# Side-chain swaps in a nanobody against an Aliiroseovarius isomerase

The target was 5-carboxymethyl-2-hydroxymuconate Delta-isomerase, an enzyme from the bacterium Aliiroseovarius.

Target sequence: MPHIRIEYTGEADLGMQSLCEALLDALSAHDAIPNPASIKIRALQTAYAVMGSEAQSFAHAQFALLPGRSETVKSELAGLILTTMRAHLPQIANLSVDVEDLSPSYAKDVL

Starting nanobody: EVQLLESGGGEVQPGGSLRLSCAASGFTDDYVSESWYRQAPGKQREWVSTIYVGGYTMYAESVKGRFTISRDNAKNTLYLQMSSLRAEDTAVYYCAKNFLLREASGGGELVIYWGQGTLVTVKP

The two are predicted to dock like this:
């Protein structure tokens, strides 16, 4: 049940819908994602932000999926997300991705 | 010593075709993806296409349907087949090889190795 939450600085019109669609397509093609229909991706513009460095901008993707994948596979997925973000967000100075396991208490209801 | 060497650029008429090549040497096999970028004079470098290790491909909207990225694993060579070329495709084209290097302290950093570029000119 993969979730990607992207939080970013800067203008709302950075092409985030196109980025979200590209991430959906890229993840849907990866063997570690058996049910692409369950993927949910959102991008949220920050209202307030500060960085500890001179950098002017950042975008961070938090990727959560059901447990059971190896660290090698998670690293592959992180690389896929990060390279897709860099391709679509050339203006953003700092990009980062974290991959986490959903808790065993994760629950859903699908209509 | 790692190297990426592009070739295949040149002049072409509108509607024409070219195939770009990028020969890689000295790299390990643990890359994440390979990409083509382009830079027109006075403009920012622009993403064109990416192929991931698993074979999945992606394209910028401006080139979708006209360009095809591929690789030959035996020759360690990345390709970009360009067709239906337009004046706005005029640029220096760069190949890139993308790695996720793991740091000793944990985490990883994306490292991009760039080629020198090959010029594509589509006549007005």
């Amino acid at each position: 049940m993969p979730h990607i939450r992207i939080e970013y600085t800067g203008e709302a019109d950075l092409g985030m819908q196109s980025l979200c669609e590209a991430l959906l397509d890229a993840l849907s093609a990866h063997d570690a994602i058996p049910n692409p229909a369950s993927i949910k991706i959102r991008a949220l513009q920050t209202a307030y932000a500060v960085m500890g460095s001179e950098a002017q901008s950042f975008a961070h993707a938090q990727f959560a999926l059901l447990p059971g994948r190896s660290e090698t596979v998670k690293s592959e997925l992180a690389g896929l997300i990060l390279t897709t973000m860099r391709a679509h967000l050339p203006q953003i100075a700092n990009l980062s991705v974290d991959v986490e396991d959903l808790s065993p208490s994760y629950a859903k209801d699908v209509l | 010593e790692v190297q990426l060497l592009e070739s295949g650029g040149g002049e072409v008429q509108p509607g024409g075709s070219l195939r770009l090549s990028c020969a890689a040497s000295g790299f390990t096999d643990d890359y994440v993806s390979e990409s083509w970028y382009r830079q027109a004079p006075g403009k920012q470098r622009e993403w064109v296409s990416t192929i991931y290790v698993g074979g999945y491909t992606m394209y910028a909207e401006s080139v979708k349907g006209r360009f095809t990225i591929s690789r030959d694993n035996a020759k360690n060579t990345l390709y970009l087949q360009m067709s239906s070329l337009r004046a706005e495709d005029t640029a220096v084209y760069y190949c890139a090889k993308n790695f996720l290097l793991r740091e000793a302290s944990g985490g990883g950093e994306l490292v991009i190795y760039w080629g020198q570029g090959t010029l594509v000119t589509v006549k007005p």

The site lay on two helical stretches of the target, one from Ala22 to Ala29 and the other from Ser75 to His88. Numbering runs sequentially along each chain and follows no antibody scheme. Nothing was measured in a lab: the structures and the effect of each swap were all computed.

In the starting design, the nanobody's CDR2 loop spanned both stretches through Tyr52, Tyr56 and Met58. Val32 in CDR1, Trp47 in the framework, and Asn98 and Leu110 in CDR3 lay along the second stretch. Each round modified the best design so far, called the reference, and was compared with it.

## Round 1: Tyr56Arg

Tyr56, in CDR2, rested against the target's Asp25, Ala26 and Ala29. With arginine in its place, the design ranked lower. No reliable pose emerged, so the new contacts were unknown. A flexible, charged chain was probably a poor substitute for a flat ring lying over small alanines.

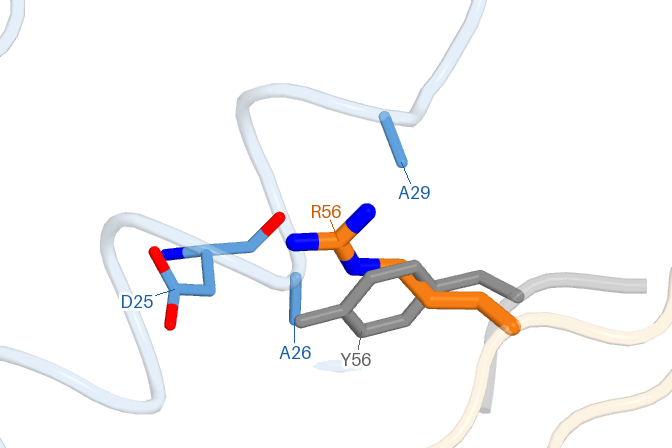
Tyr56Arg beside Asp25, Ala26 and Ala29, with the old side chain in gray, the new one in orange and target residues in blue. In every panel, a dashed line is a polar contact in that particular model; a bond that most other predictions lack is treated as absent in the text.

## Round 2: Met58Ile

Isoleucine replaced Met58, a CDR2 residue that touched the target's Ala22 and Thr84. Predicted affinity was about the same, and the reference stayed. Ile58 met target Asp25 and Ala26 instead. The nanobody's Tyr37 also reached target Ala87, and its Lys64 formed a salt bridge with Asp25. These gains may simply have offset the lost methionine contacts.

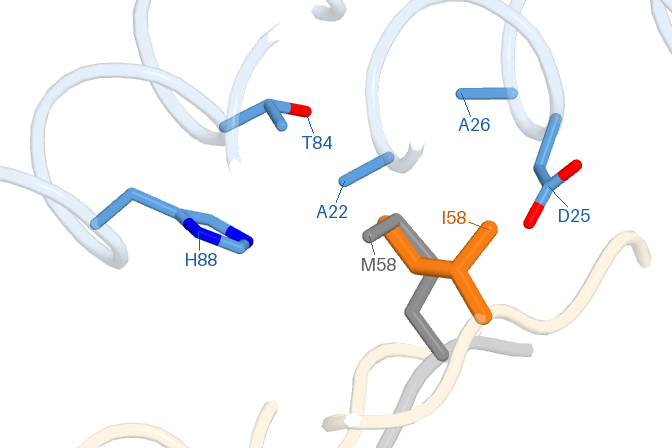
Met58Ile with target Ala22, Asp25, Ala26, Thr84 and His88.

## Round 3: Tyr56Glu

This swap put glutamate where the Tyr56 ring covered target Asp25, Ala26 and Ala29. The variant underperformed badly in silico and could not be placed on the target with confidence. Besides removing the ring, it likely brought a negative charge close to that of Asp25, which could explain why it fared worse than arginine.

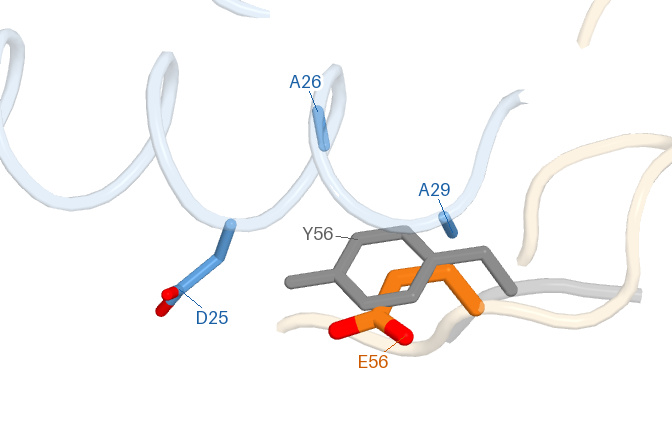
Tyr56Glu next to target Asp25, Ala26 and Ala29.

## Round 4: Arg102Ser

Arg102, in CDR3, only grazed the target's Ser75. Shortening it to serine was predicted to weaken binding. The resulting pose was uncertain, and so faint an original contact did not explain the loss. The arginine may have mattered for loop shape or overall charge.

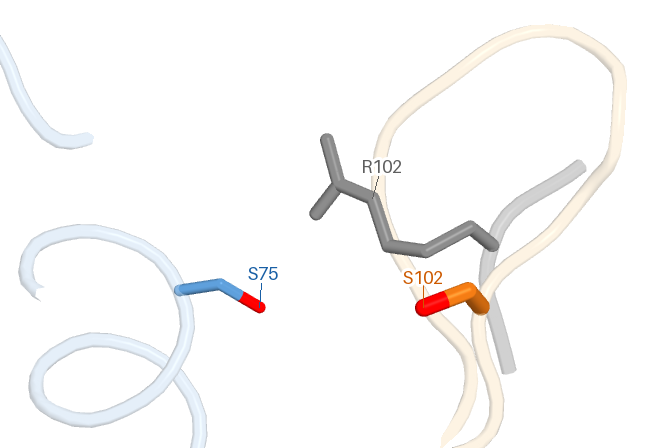
Arg102Ser near target Ser75.

## Round 5: Leu100His and Leu110Tyr

Two CDR3 leucines changed together. Leu100, which brushed target Ser75, Gly79 and Leu82, became histidine, and Leu110, which sat against Leu82 and Thr83, became tyrosine. The pair ranked far lower and gave no dependable pose. More polar rings may have fitted poorly against this helix, but the effects of the two swaps could not be separated.

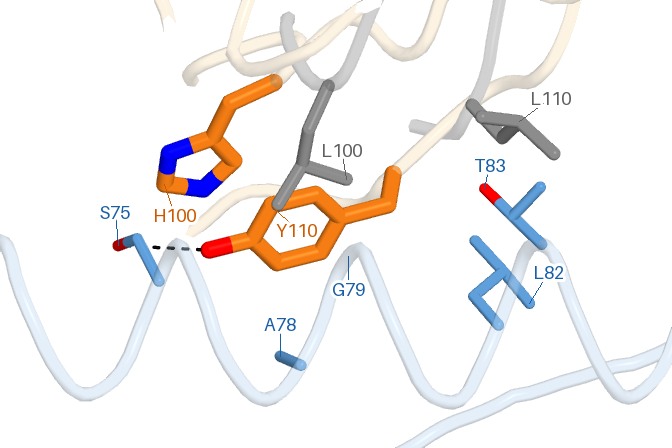
Leu100His and Leu110Tyr along target Ser75, Ala78, Gly79, Leu82 and Thr83.

## Round 6: Leu110Ile

Here Leu110 alone was changed, putting its isomer isoleucine at the contact with target Leu82 and Thr83. Predicted affinity was much lower, and the complex was too uncertain to read contacts from. Both side chains are hydrophobic, so shape was the likely issue: isoleucine branches closer to the backbone, which can constrain a loop.

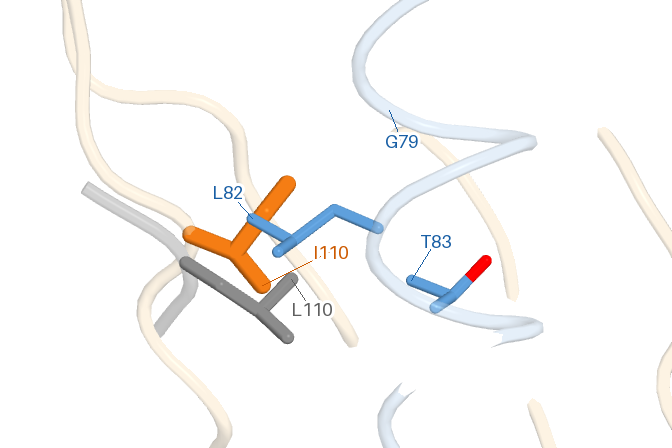
Leu110Ile facing target Gly79, Leu82 and Thr83.

## Round 7: Tyr52Phe and Gly108Gln

Tyr52 in CDR2, which lay against target Leu80 and hydrogen-bonded to Thr84, became phenylalanine. Gly108 in CDR3, which had no consistent target contact, became glutamine. Together the swaps outperformed the reference in silico, and both were carried forward.

Phe52 contacted target Leu80 and Thr83, and Gln108 made a hydrogen bond to Ser75. Meanwhile the nanobody's Val32 lost touch with target Gly79, as did Asn98 and Leu110 with Thr83. The benefit could have come from the less polar ring, the new hydrogen bond or both.

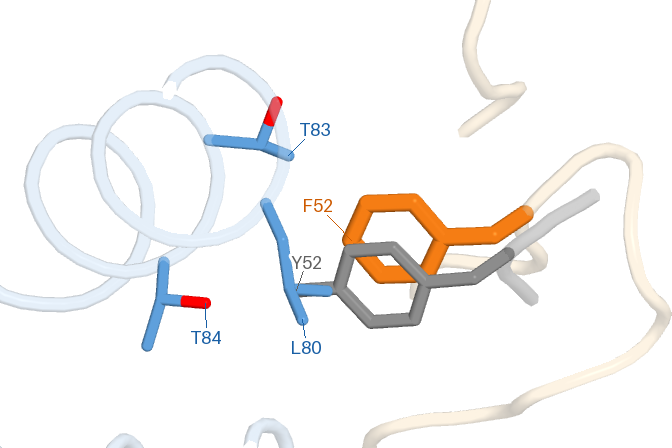
Tyr52Phe among target Leu80, Thr83 and Thr84.

## Round 8: Tyr56Arg

In the updated reference, Tyr56 covered target Ala26 and Ala29 and hydrogen-bonded to the Ala26 backbone. Swapping in arginine lowered predicted affinity here too. Arg56 shifted to target Ala29 and His30, with no salt bridge to Asp25, and the nanobody's Phe52 lost its contact with Thr83. The ring appeared better suited to the alanine patch.

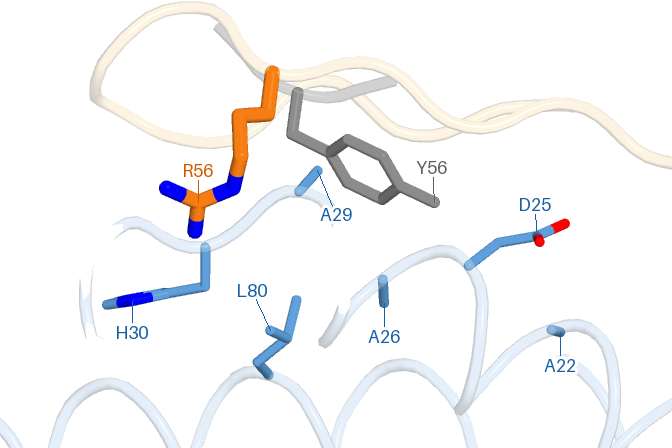
Tyr56Arg with target Asp25, Ala26, Ala29 and His30.

## Round 9: Phe52Lys

Lysine took the place of Phe52, whose ring leaned on target Leu80 and Thr83. The design ranked lower. Lys52 kept only the Leu80 contact, the nanobody's Met58 came away from target Thr84, and Gln108 moved its hydrogen bond to the Ser75 backbone. A charged group was probably less welcome than a ring beside hydrophobic Leu80.

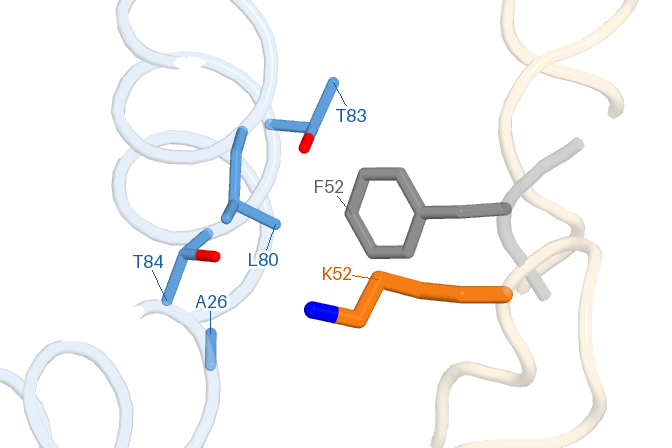
Phe52Lys near target Ala26, Leu80, Thr83 and Thr84.

## Round 10: Met58Leu

Met58, by now touching just Thr84 on the target, was swapped for leucine. The ranking was essentially unchanged, so methionine stayed. Leu58 settled against target Ala22, Asp25 and Ala26, while target Thr83 regained the nanobody's Asn98 and Leu110 and lost Phe52. As with isoleucine, one hydrophobic arrangement seemed about as good as another.

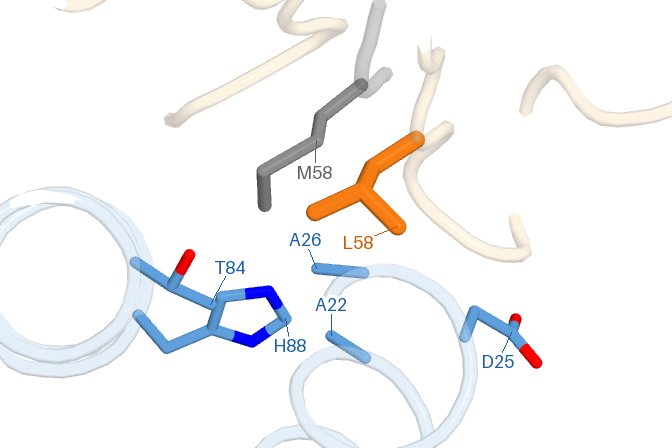
Met58Leu amid target Ala22, Asp25, Ala26, Thr84 and His88.

## Round 11: Val111Lys

Val111, in CDR3, had no lasting contact with the target. Replacing it with lysine was predicted to strengthen binding greatly, and this design became the reference.

Lys111 made no lasting contact either, but other nanobody residues adjusted. Val32 reached target Gly79, Tyr56 reached Asp25, and Leu110 replaced Phe52 against Thr83. The effect was presumably indirect, perhaps through loop conformation or charge, and the contacts alone did not account for its size.

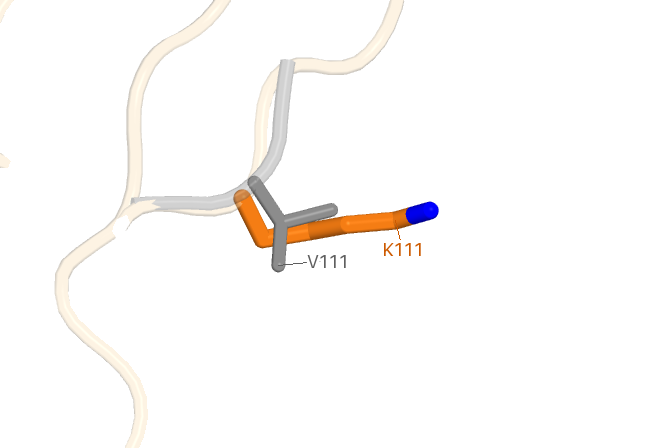
Val111Lys, with no target residue close enough to be drawn.

## Round 12: Tyr56Leu

Leucine was tried in place of Tyr56, which again spanned target Asp25, Ala26 and Ala29. It underperformed in silico. Leu56 reached only Ala26, suggesting that hydrophobicity was not enough and that the breadth of the tyrosine mattered.

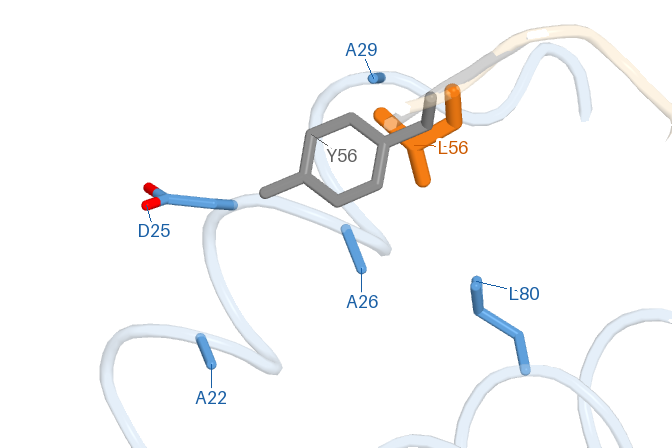
Tyr56Leu beside target Ala22, Asp25, Ala26, Ala29 and Leu80.

## Round 13: Leu100Ile

Leu100 in CDR3 made only glancing contact with target Ser75, Ala78, Gly79 and Leu82. With isoleucine there, predicted affinity was far lower, and no trustworthy pose was found. Such light contacts hardly explained the drop, though branching next to the backbone may have distorted the loop.

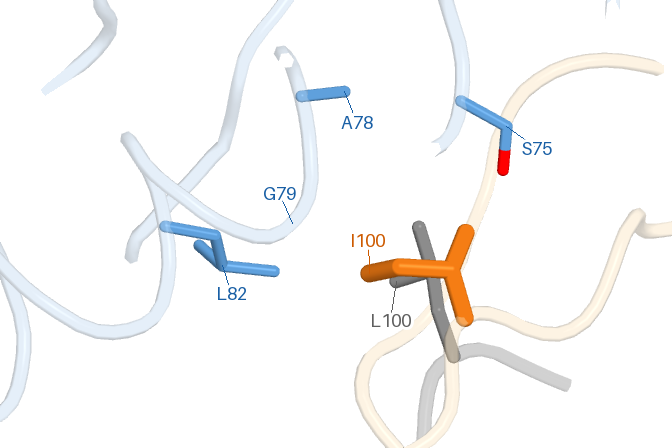
Leu100Ile along target Ser75, Ala78, Gly79 and Leu82.

## Round 14: Ser33Ala

Ser33, a CDR1 residue that just brushed target Thr83, became alanine. The variant ranked higher and took over as the reference. Ala33 touched Thr83 just as lightly, but that threonine gained a contact with the nanobody's Phe52 and a hydrogen bond with Asn98, while losing Leu110. Removing the hydroxyl may have let these residues settle more favorably around it.

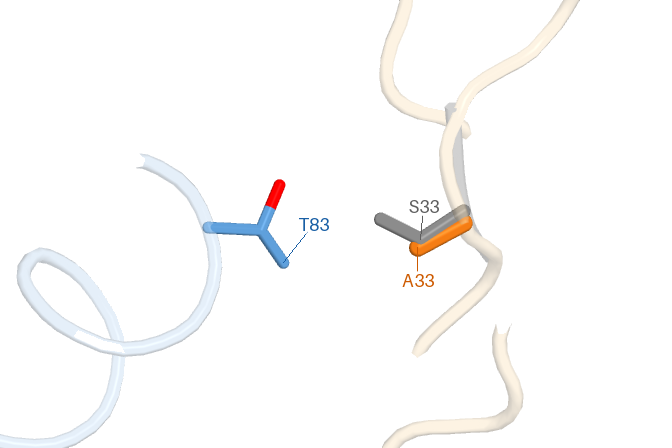
Ser33Ala next to target Thr83.

## Round 15: Leu100Tyr

Leu100 now rested on target Ser75 and Gly79. A swap to tyrosine was predicted to weaken binding. Tyr100 stayed against Gly79 and hydrogen-bonded to the backbone of both residues. Elsewhere, the nanobody's Tyr56 gained a hydrogen bond to the target's Ala26 backbone, while Asn98 lost its bond to Thr83. The added bonds apparently did not repay the cost of fitting a larger ring.

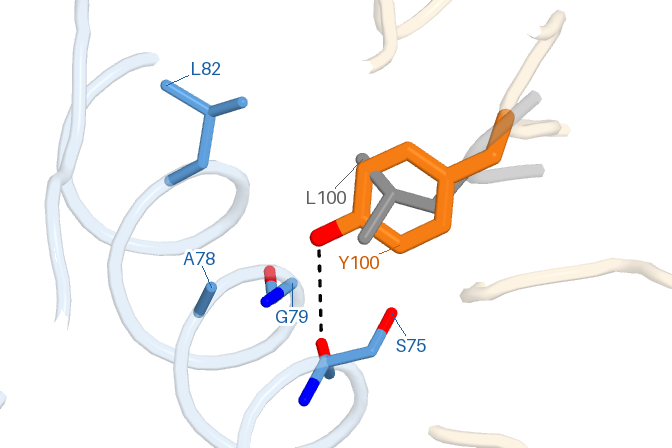
Leu100Tyr facing target Ser75, Ala78, Gly79 and Leu82.

## Round 16: Leu110Ile

Isoleucine was tried again at Leu110, whose sole target partner was now Leu82. The design ranked lower, though by less than in round 6. Ile110 still touched Leu82, so the contacts offered no explanation, but a preference for leucine's shape would fit both rounds.

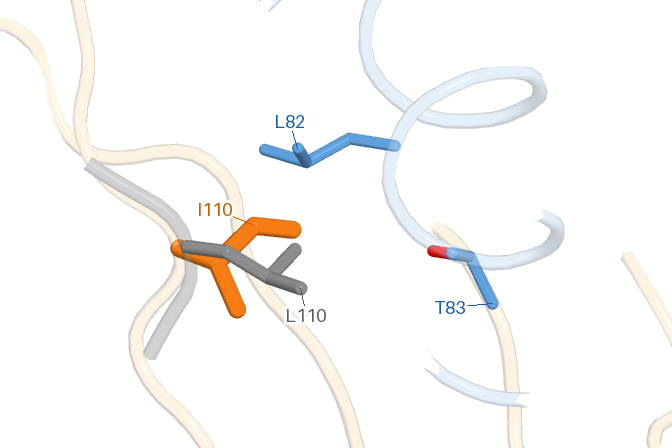
Leu110Ile beside target Leu82 and Thr83.

## Round 17: Val32Leu and Tyr56Leu

Leucine replaced both Val32, which touched target Gly79, and Tyr56, which covered Asp25, Ala26 and Ala29. The combination underperformed in silico. Leu32 kept the Gly79 contact, Leu56 held only Ala26, and the nanobody's Asn98 lost its hydrogen bond to target Thr83. Tyr56Leu had already ranked lower alone and may have been enough to cause this, leaving the effect of Val32Leu unresolved.

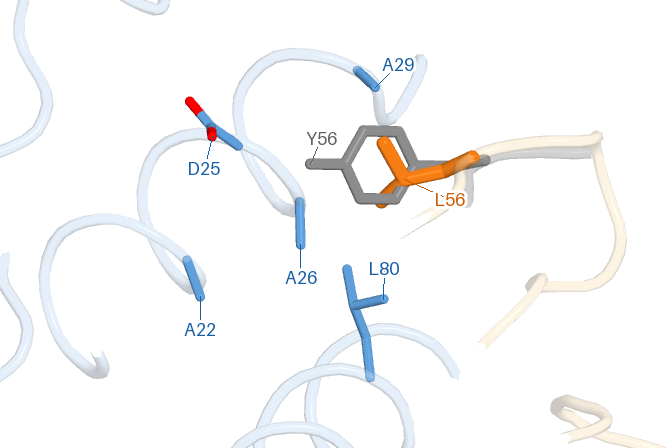
Tyr56Leu with target Ala22, Asp25, Ala26, Ala29 and Leu80.

## The resulting design

The best design was the reference from round 14, carrying Ser33Ala, Tyr52Phe, Gly108Gln and Val111Lys. It ranked far higher than the start, and its interface was predicted with confidence.

Final nanobody: EVQLLESGGGEVQPGGSLRLSCAASGFTDDYVAESWYRQAPGKQREWVSTIFVGGYTMYAESVKGRFTISRDNAKNTLYLQMSSLRAEDTAVYYCAKNFLLREASGGQELKIYWGQGTLVTVKP

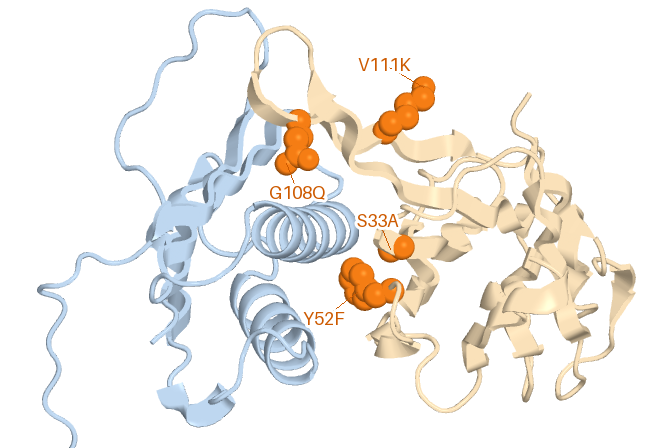
The whole final complex, with the target in pale blue, the nanobody in pale orange and the side chains that differ from the start as orange spheres.

## What this target wants from a binder

The predictions favored aromatic side chains from CDR2 laid against the helices: Tyr56 over target Asp25, Ala26 and Ala29, and Phe52 against Leu80 and Thr83. Position 58 was more forgiving, accepting methionine, isoleucine or leucine about equally. The nanobody's Trp47 covered target Ala87 and His88, and Val32 met Gly79, though neither was varied on its own.

In CDR3, leucine was preferred both at position 100, against target Ser75 and Gly79, and at 110, against Leu82. Hydrogen bonds ran from the nanobody's Asn98 to target Thr83 and from Gln108 to Ser75, although their separate worth was untested. Small, nonpolar alanine at 33, arginine at 102 and lysine at 111 were also favored, despite little or no direct contact.

The predictions argued against arginine, leucine and especially glutamate at 56, lysine at 52, serine at 102, tyrosine at 100, and the pairing of His100 with Tyr110. Even isoleucine, seemingly the mildest replacement for leucine, lowered predicted affinity at both 100 and 110.